The target is an SMI1/KNR4 family protein from Pasteurellaceae, possibly a single domain of it. Its binding site is a patch of strands and loops where hydrophobic side chains lie among charged ones. The binder is a nanobody, numbered sequentially along its chain. Every structure here is a model, so each effect on binding is a prediction, not a measurement.

Target sequence: MESLRVYRDNGKIDISLINEFEKKMMVKLPSSYKYLISNHNFLRPENDVFDYVDLDGKINDRDICFLGYGEANPYNIYSKLELFPFYGDMKGIVPFGVSGNGDYICFDYRFLEVDEEPKVVLIYHDDYIQDADGTMNPVVNLVAKNFEEFIESLHD

Starting nanobody: QVQLQESGGGLVQPGGSLRLSCAASGSITSRDVVGWYRQAPGKQREPVAISYDGDILNYAEPVKGRFTISRDNAQNKVYLQMNSLKPEDTAVYYCWLVDLSKKEASWGQGTQVTVSS

Folding the sequences together gives this model.
Amino acid sequence: MESLRVYRDNGKIDISLINEFEKKMMVKLPSSYKYLISNHNFLRPENDVFDYVDLDGKINDRDICFLGYGEANPYNIYSKLELFPFYGDMKGIVPFGVSGNGDYICFDYRFLEVDEEPKVVLIYHDDYIQDADGTMNPVVNLVAKNFEEFIESLHD
Amino acid sequence: QVQLQESGGGLVQPGGSLRLSCAASGSITSRDVVGWYRQAPGKQREPVAISYDGDILNYAEPVKGRFTISRDNAQNKVYLQMNSLKPEDTAVYYCWLVDLSKKEASWGQGTQVTVSS
Repeated sequence: MESLRVYRDNGKIDISLINEFEKKMMVKLPSSYKYLISNHNFLRPENDVFDYVDLDGKINDRDICFLGYGEANPYNIYSKLELFPFYGDMKGIVPFGVSGNGDYICFDYRFLEVDEEPKVVLIYHDDYIQDADGTMNPVVNLVAKNFEEFIESLHD
Repeated sequence: QVQLQESGGGLVQPGGSLRLSCAASGSITSRDVVGWYRQAPGKQREPVAISYDGDILNYAEPVKGRFTISRDNAQNKVYLQMNSLKPEDTAVYYCWLVDLSKKEASWGQGTQVTVSS
């Protein structure tokens, strides 16, 4: 398993920018994520591919481009948050990356136990599941049990 | 490649219960996806329940509320508790494991479940 390699980033930022976002979203972001992105703002890993098993049991993959902080940029986390589908209906979901095809890589706080870190999930930008009362919900795919596992799983 | 062996199938009356067990030849790790598939006569094999490190990825709609997947890490076993069984649940049930780091799927030999009066 290879360590994370950086293809491109916008350098270091003051962690206070991330802490402001954390406070605004009323969540506790993983410390390893905050450390990583504060040193590699707008991170684009070289080994940027992760695998997952979709809801039908098929092995699939996506890439990740990390969202960033502070600068006017199409990948600014606040800009992507405003465009995130089901923003009002997906409470407890916090995007931290996007894939090349526009899917969202997110922290999932919806079912978090006390002192538990959020899971990493992939949300399809263009696919939905209708529940029994007719409400449309995004497809949410489990990717990793926490951020550390997610990073360790990245490959070329 | 992990070897998988199912047990616990059999004949049961409608409304009855069965518990399927799947023994893995090696440790089931946090990177492994495990699950159960079934194949009824003349039908394609379909997923029934899929789990990743204790989290449920999916249950097939016809079995929601009636079937429960679980695992025992100490014994390297995966279970499927099947309650309120119906004739349409009649199928060969296969244990299944995906090693995500190798992108490899392993299948058991299957165990017959027959729900009939």

In the starting design, our first lead, binder Val33, Tyr52 and Leu57 cover target Val53 and Leu142, while CDR3 lies along target Asp51, Tyr52, Val53, Gly57 and Ile59. Binder Arg31 and Asp55 form salt bridges with target Glu149 and Lys119, respectively. All mutations are in the binder, and each mutant is built on the current lead and compared with it.

True or false: would Val33→Trp/Leu57→Met favor binding to the target?

Result: False; binding is predicted to be strongly disfavored. In the lead, Val33 in CDR1 and Leu57 in CDR2 both rest against target Val53, and Leu57 also reaches target Leu142. The mutant cannot be placed reliably. Reshaping both residues may upset their shared fit in this setting.

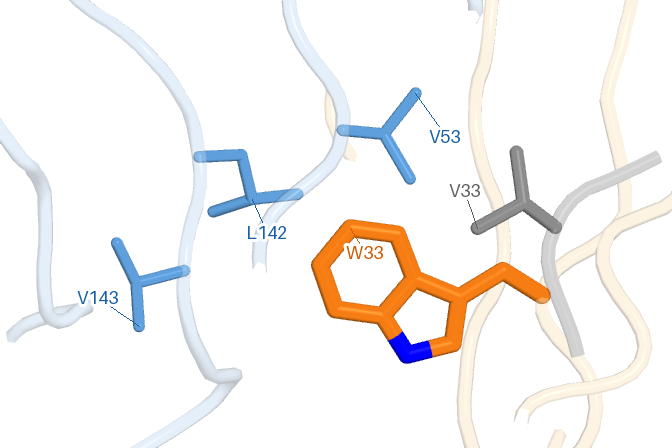
Val33→Trp near target Val53, Leu142 and Val143, with the old side chain gray, the new one orange and target residues blue. Each close-up shows one of several predicted models, with close polar atoms joined by dashes; the text follows the consensus of the predictions, so the two can differ.

Does Val33→Thr/Tyr52→Gly/Leu57→Phe/Asn58→Ser enhance binding?

Result: No, it sharply reduces predicted binding. Glycine removes the CDR2 ring that touches target Leu142 and hydrogen-bonds to target Glu149. Both residues over target Val53 also change, as does Asn58, which bonds to the backbone of target Leu55. No dependable complex emerges, and no single mutation can be blamed.

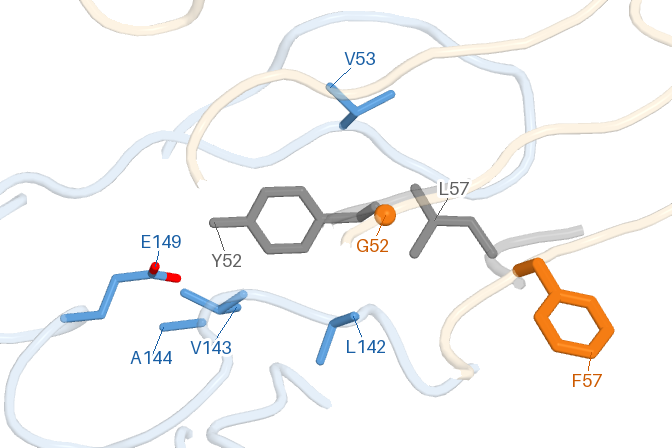
Tyr52→Gly/Leu57→Phe, overlaid on the lead's pose, near target Val53, Leu142 and Glu149.

How does Ser30→Arg/Val98→Ile rate for affinity: positive, negative or null?

Result: Strongly negative, the model predicts. Ser30 in CDR1 only grazes target Lys145 and Glu149, while Val98 in CDR3 sits against target Ile59. The mutant's position is uncertain. Isoleucine may crowd that contact, although the long, charged arginine could also be responsible.

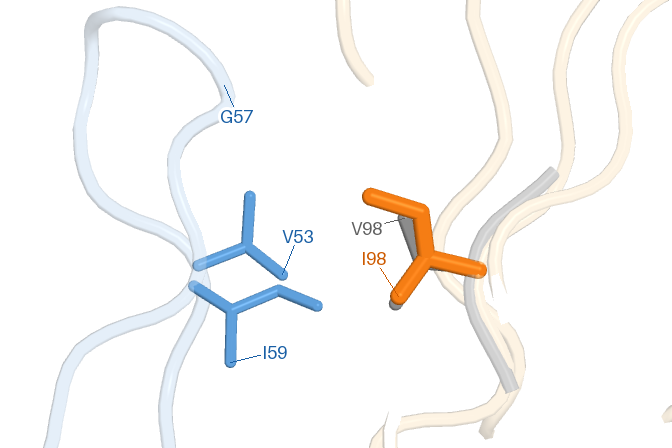
Val98→Ile, overlaid on the lead's pose, near target Val53, Gly57 and Ile59.

What does Lys103→Arg/Ala105→Val do to complex formation?

Result: Complex formation is predicted to be favored. In CDR3, Lys103 merely lies against target Asp51, whereas arginine adds a salt bridge to it. Its broad guanidinium group is well suited to pairing with a carboxylate. Val105 brushes target Ile59, where alanine made no lasting contact. The bridge is a plausible source of the gain, though the mutations are not tested apart. Both enter the current lead.

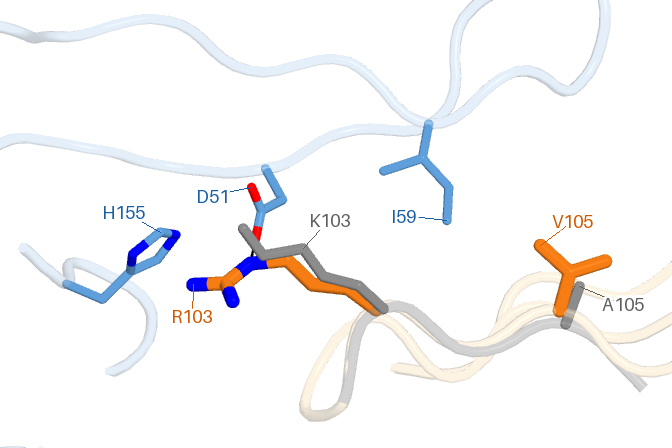
Lys103→Arg/Ala105→Val near target Asp51, Ile59 and His155.

True or false: would Ile56→Val/Asn58→Ser favor binding?

Result: False; the prediction is far worse. Ile56 in CDR2 has no stable target contact, but Asn58 hydrogen-bonds to the backbone of target Leu55. The shorter serine may miss a bond that this arrangement needs, but the modeled complex is too uncertain to tell.

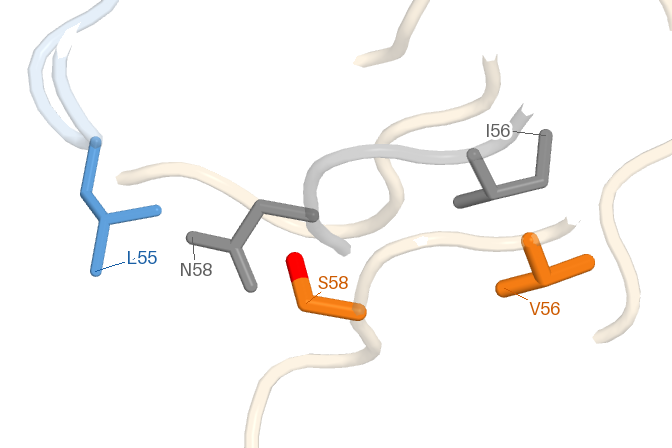
Ile56→Val/Asn58→Ser near target Leu55.

Does Leu57→Met/Asn58→Ser/Val98→Ala/Leu100→Met enhance binding?

Result: Yes, it enhances predicted binding, and the nanobody shifts on the target. In CDR3, the flexible Met100 keeps leucine's contacts with target Asp51, Tyr52 and Val53 and adds Ile59. The smaller Ala98 gives up target Val53 but retains Ile59. Binder framework residue Tyr37 gains contacts with target Asp56 and Gly57, including a hydrogen bond to the Gly57 backbone.

In exchange, binder positions 57 and 58 let go of target Leu142 and Leu55, and binder Arg31 loses target Val143 and Glu149. Met57 and Ser58 each appeared in poor mutants earlier, so their effect seems to depend on their companions. All four mutations join the current lead.

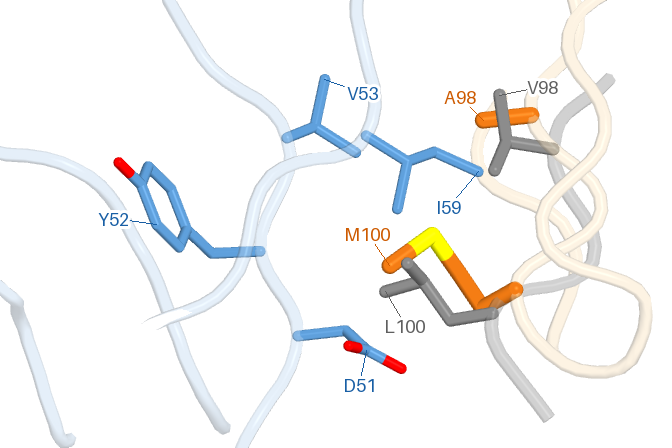
Leu100→Met/Val98→Ala near target Asp51, Tyr52, Val53 and Ile59.

Is Tyr52→Met/Asp53→Trp/Asp99→Lys/Arg103→Gly positive, negative or null for affinity?

Result: Strongly negative, most likely. Met52 still touches target Leu142, and Lys99, like the aspartate, only skims target Ile59. Trp53 replaces an acid close to target Glu149 and meets target Val143, Ala144 and Lys145, while binder Arg31 regains its salt bridge. Gly103, however, forfeits arginine's bridges to target Asp51 and Asp61 and most of its contact with Ile59. That loss may outweigh the gains.

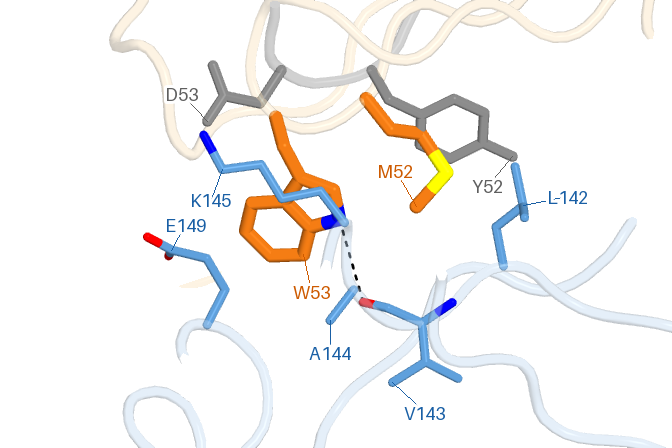
Asp53→Trp/Tyr52→Met near target Leu142, Val143, Ala144, Lys145 and Glu149.

How does Tyr52→Ala/Arg103→Thr affect complex formation?

Result: It is predicted to be heavily disfavored. Alanine removes the ring lying on target Leu142, and threonine has neither the charge nor the reach to bridge to target Asp51 and Asp61. The model finds no convincing placement, perhaps because two separate anchors weaken together.

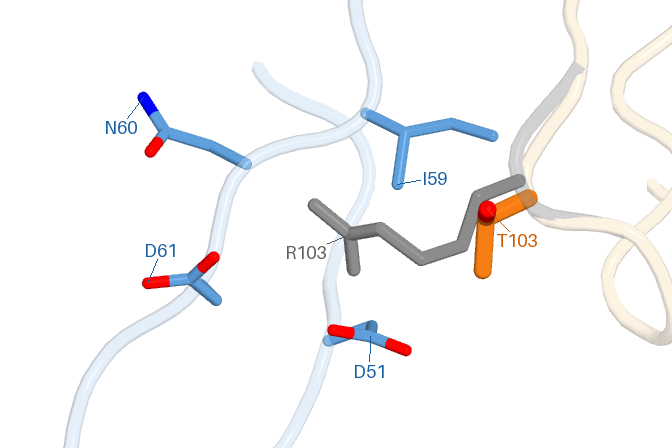
Arg103→Thr, overlaid on the lead's pose, near target Asp51, Ile59 and Asp61.

True or false: would Met100→Lys/Arg103→Lys favor binding?

Result: False; it is expected to disfavor binding. Met100 fits against target Asp51, Tyr52, Val53 and Ile59, whereas lysine makes only glancing contacts there. Lys103 keeps the bridge to target Asp51 but loses Asp61 and Ile59. A charged tip probably suits the hydrophobic spot under position 100 poorly, and lysine seems only a partial substitute for arginine.

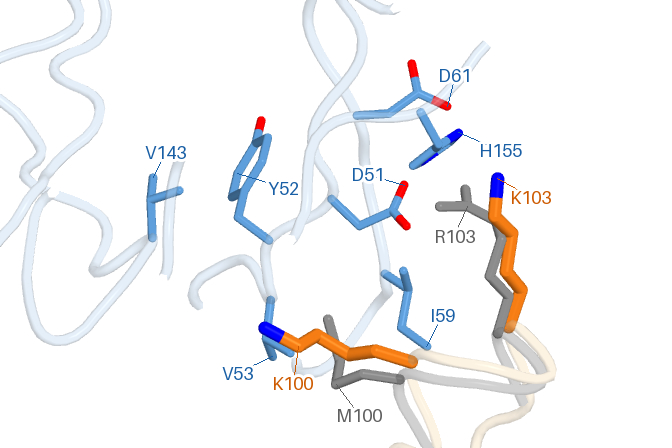
Met100→Lys/Arg103→Lys near target Asp51, Val53, Ile59 and Asp61.

Does Ala98→Ile/Glu104→Met enhance binding?

Result: No, predicted binding falls steeply. In the lead, Ala98 touches target Ile59 and its CDR3 neighbor Glu104 grazes it. The mutant docks differently, with Ile98 on target Leu81 and Met104 making no persistent contact. Isoleucine at 98 has now appeared in two poor mutants, suggesting limited room there.

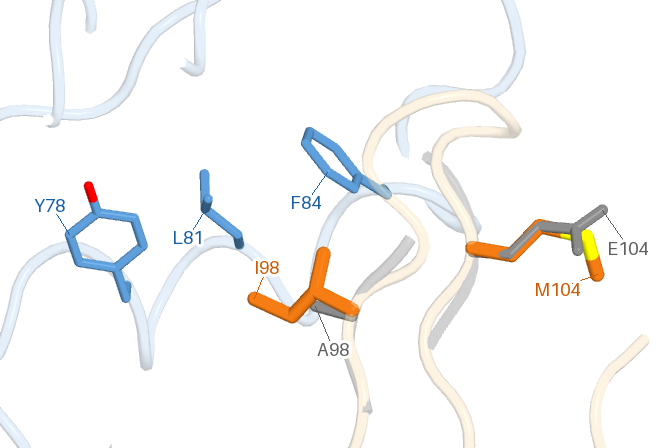
Ala98→Ile/Glu104→Met, with the old binder overlaid on the new pose, near target Tyr78, Leu81 and Phe84.

Would you rate Val33→Trp/Gly54→Glu as positive, negative or null for affinity?

Result: Positive, most likely. Val33 reaches only target Val53, but the broad indole of tryptophan spans target Val53, Leu142, Val143 and Ala144. In CDR2, neither Gly54 nor Glu54 holds a target contact. Binder Pro47 and Ile50 pick up target Leu55 and Leu142, respectively, binder Tyr52 trades Leu142 for Lys119, and binder Tyr37 loses its Asp56 contact and its bond to Gly57.

Covering this hydrophobic patch is the likeliest benefit, although Glu54 may act indirectly. Trp33 fared badly in the first mutant, so the intervening mutations may help accommodate it. Both changes pass into the current lead.

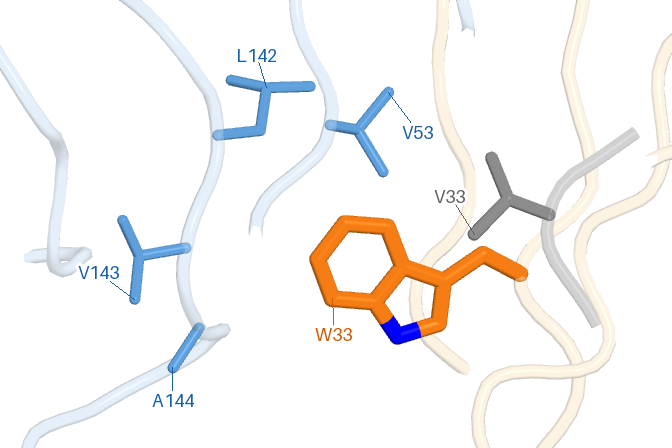
Val33→Trp near target Val53, Leu142, Val143 and Ala144.

What does Tyr52→Phe/Asp53→Asn/Ile56→Val/Glu104→Asp do to complex formation?

Result: It is predicted to leave complex formation about the same. Phe52 keeps tyrosine's contacts with target Lys119, Ala144 and Lys145 and adds Leu142, so the hydroxyl looks dispensable. Asn53 loses a salt bridge to target Lys145 but still touches it, as does Val56. Asp104 remains marginal. Binder Ser58 gains target Leu142, and Arg103 gains a bridge to target Asp61 while losing its His155 bond and some Asp51 contact. These trades appear to cancel, and the current lead stays.

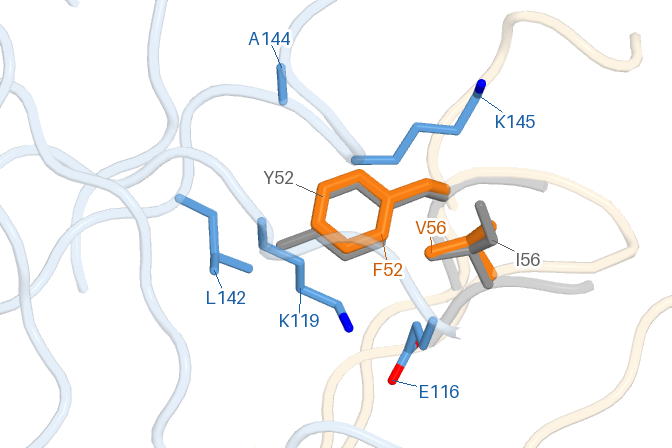
Tyr52→Phe/Ile56→Val near target Lys119, Leu142, Ala144 and Lys145.

True or false: would Trp33→Tyr/Tyr52→Lys/Met57→Asp/Asp99→Pro favor binding?

Result: False; it is predicted to disfavor binding greatly. Tyrosine offers a smaller ring to the patch Trp33 covers, and Lys52 brings positive charge where the lead touches target Lys119 and Lys145. Asp57 changes a residue whose backbone bonds to target Lys119, and Pro99 constrains CDR3. Without a trustworthy complex, each remains only a possible cause.

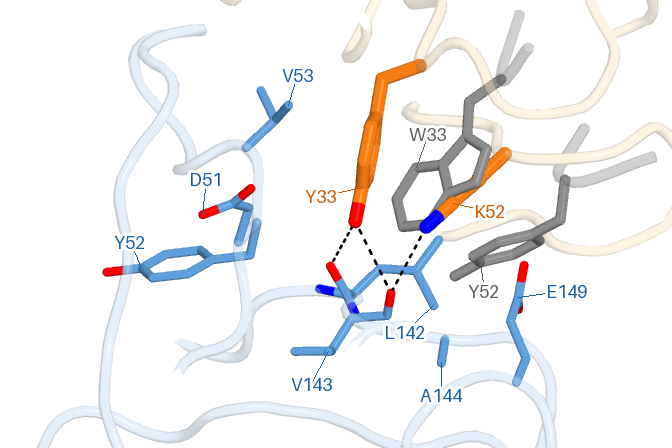
Trp33→Tyr/Tyr52→Lys near target Val53, Leu142, Val143 and Ala144.

Does Tyr52→His/Asp99→Pro enhance binding?

Result: No, expected binding is much reduced, and the docking is unreliable. Histidine gives target Lys119, Ala144 and Lys145 a smaller, more polar ring. Asp99 hardly meets target Ile59, but proline could distort the loop that carries binder Met100 and Arg103.

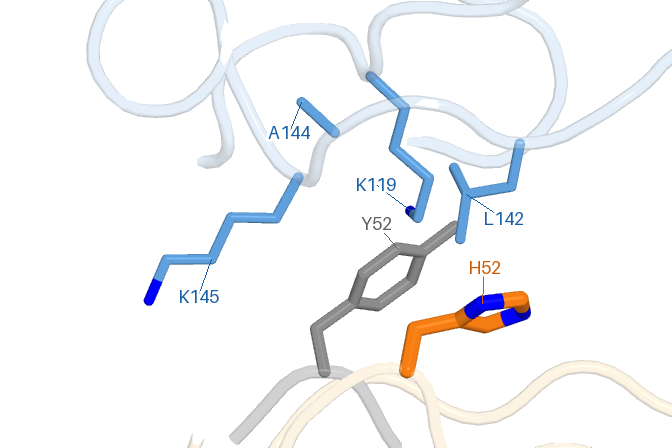
Tyr52→His near target Lys119, Leu142, Ala144 and Lys145.

Is Ile50→Arg/Tyr52→Phe positive, negative or null for affinity?

Result: Negative, most likely. Ile50 in CDR2 rests on target Leu142, whereas arginine hydrogen-bonds to the backbone of target Asp54. Phe52 trades target Lys119 for Leu142. Binder Tyr37 gains contacts along target Leu55 to Gly57, but binder Trp33, Pro47 and Met57 lose target Val143, Leu55 and Lys119, respectively. Since Phe52 was tolerated earlier, replacing the hydrophobic Ile50 is the likelier cost.

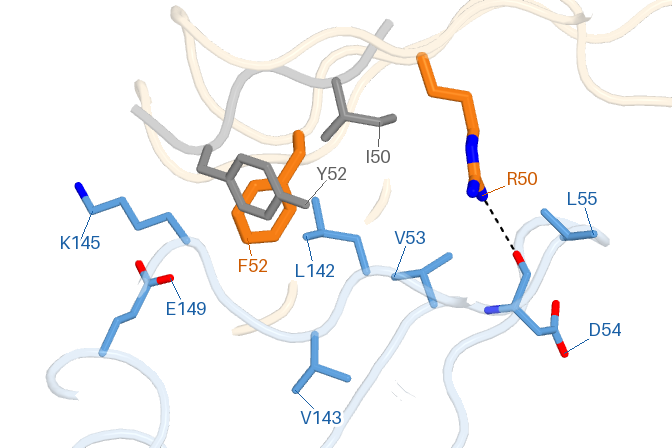
Tyr52→Phe/Ile50→Arg near target Asp54, Leu55, Leu142 and Lys145.

How does Ile50→Gln/Glu104→Gln affect complex formation?

Result: It is predicted to be strongly disfavored, with no well-defined complex. Glu104 has only a faint contact with target Ile59, while Gln50 puts a polar amide in place of the hydrocarbon on target Leu142. Together with the Arg50 mutant, this suggests that position 50 should stay nonpolar.

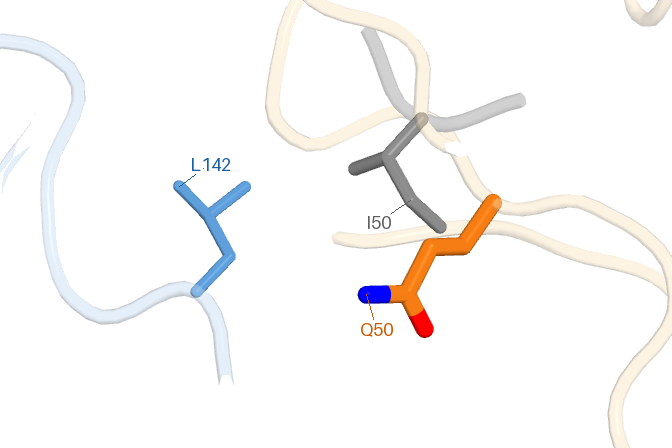
Ile50→Gln near target Leu142.

True or false: would Tyr52→Met/Ile56→Leu/Arg103→Glu/Glu104→Asp favor binding?

Result: False; a large loss is predicted. Glu103 replaces the salt bridge to target Asp51 with like charges side by side, and the bond to target His155 disappears. Met52 swaps target Lys119 for Leu142, Leu56 adds Lys119 to its Lys145 contact, and Asp104 stays peripheral. Binder Met57 and Ser58 lose target Lys119, and binder Glu61 leaves target Phe111. Charge reversal is the clearest suspect, though it is not isolated.

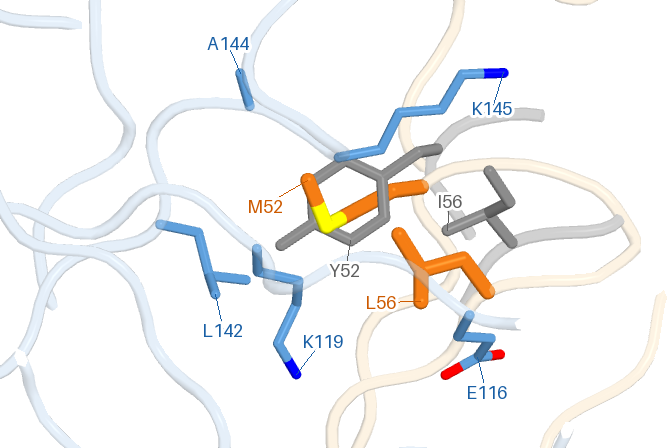
Tyr52→Met/Ile56→Leu near target Lys119, Leu142, Ala144 and Lys145.

Does Ala98→Tyr/Val105→Phe enhance binding?

Result: No, it greatly reduces predicted binding. Ala98 just brushes target Ile59, and Val105 sits against it. Two aromatic rings probably overfill this space, although the mutant's placement is too doubtful to show a clash.

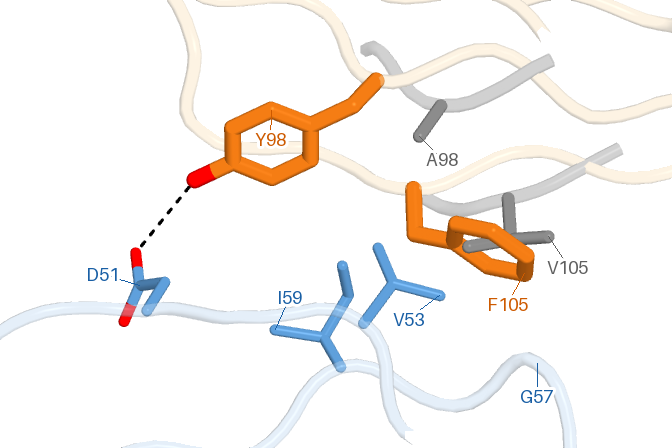
Val105→Phe/Ala98→Tyr near target Asp51, Val53, Gly57 and Ile59.

The best design overall is the lead that acquired Val33→Trp/Gly54→Glu, which also carries Leu57→Met/Asn58→Ser/Val98→Ala/Leu100→Met and Lys103→Arg/Ala105→Val. Its predicted binding is far better than the start's, and its interface is modeled with confidence.

Final nanobody: QVQLQESGGGLVQPGGSLRLSCAASGSITSRDWVGWYRQAPGKQREPVAISYDEDIMSYAEPVKGRFTISRDNAQNKVYLQMNSLKPEDTAVYYCWLADMSKREVSWGQGTQVTVSS

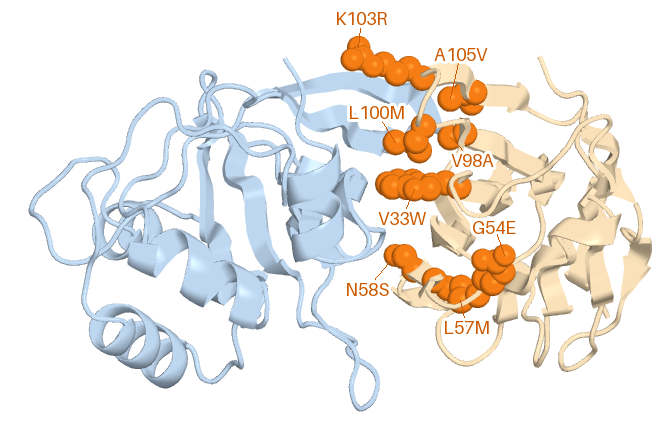
The whole final complex, with the target pale blue, the binder pale orange and side chains that differ from the start as orange spheres.

For this target, the predictions favor hydrophobic coverage with a well-placed positive charge beside it. Binder Trp33 spans target Val53 and Leu142 to Ala144, supported by a nonpolar Ile50 on Leu142 and tyrosine or phenylalanine at binder position 52 against target Ala144 and Lys145. In CDR3, they favor methionine at 100 over target Val53 and Ile59, a small residue at 98, valine at 105, and arginine at 103 to pair with target Asp51. Unchanged binder Tyr37, Trp96 and Trp107 surround target Gly57.

The predictions argue against polar residues at binder position 50, losing the six-membered ring at 52, bulk at 98, proline at 99, lysine at 100, and short or acidic residues at 103. Because every mutant combines changes, these preferences are inferences, and they hold best alongside the other mutations in the final design.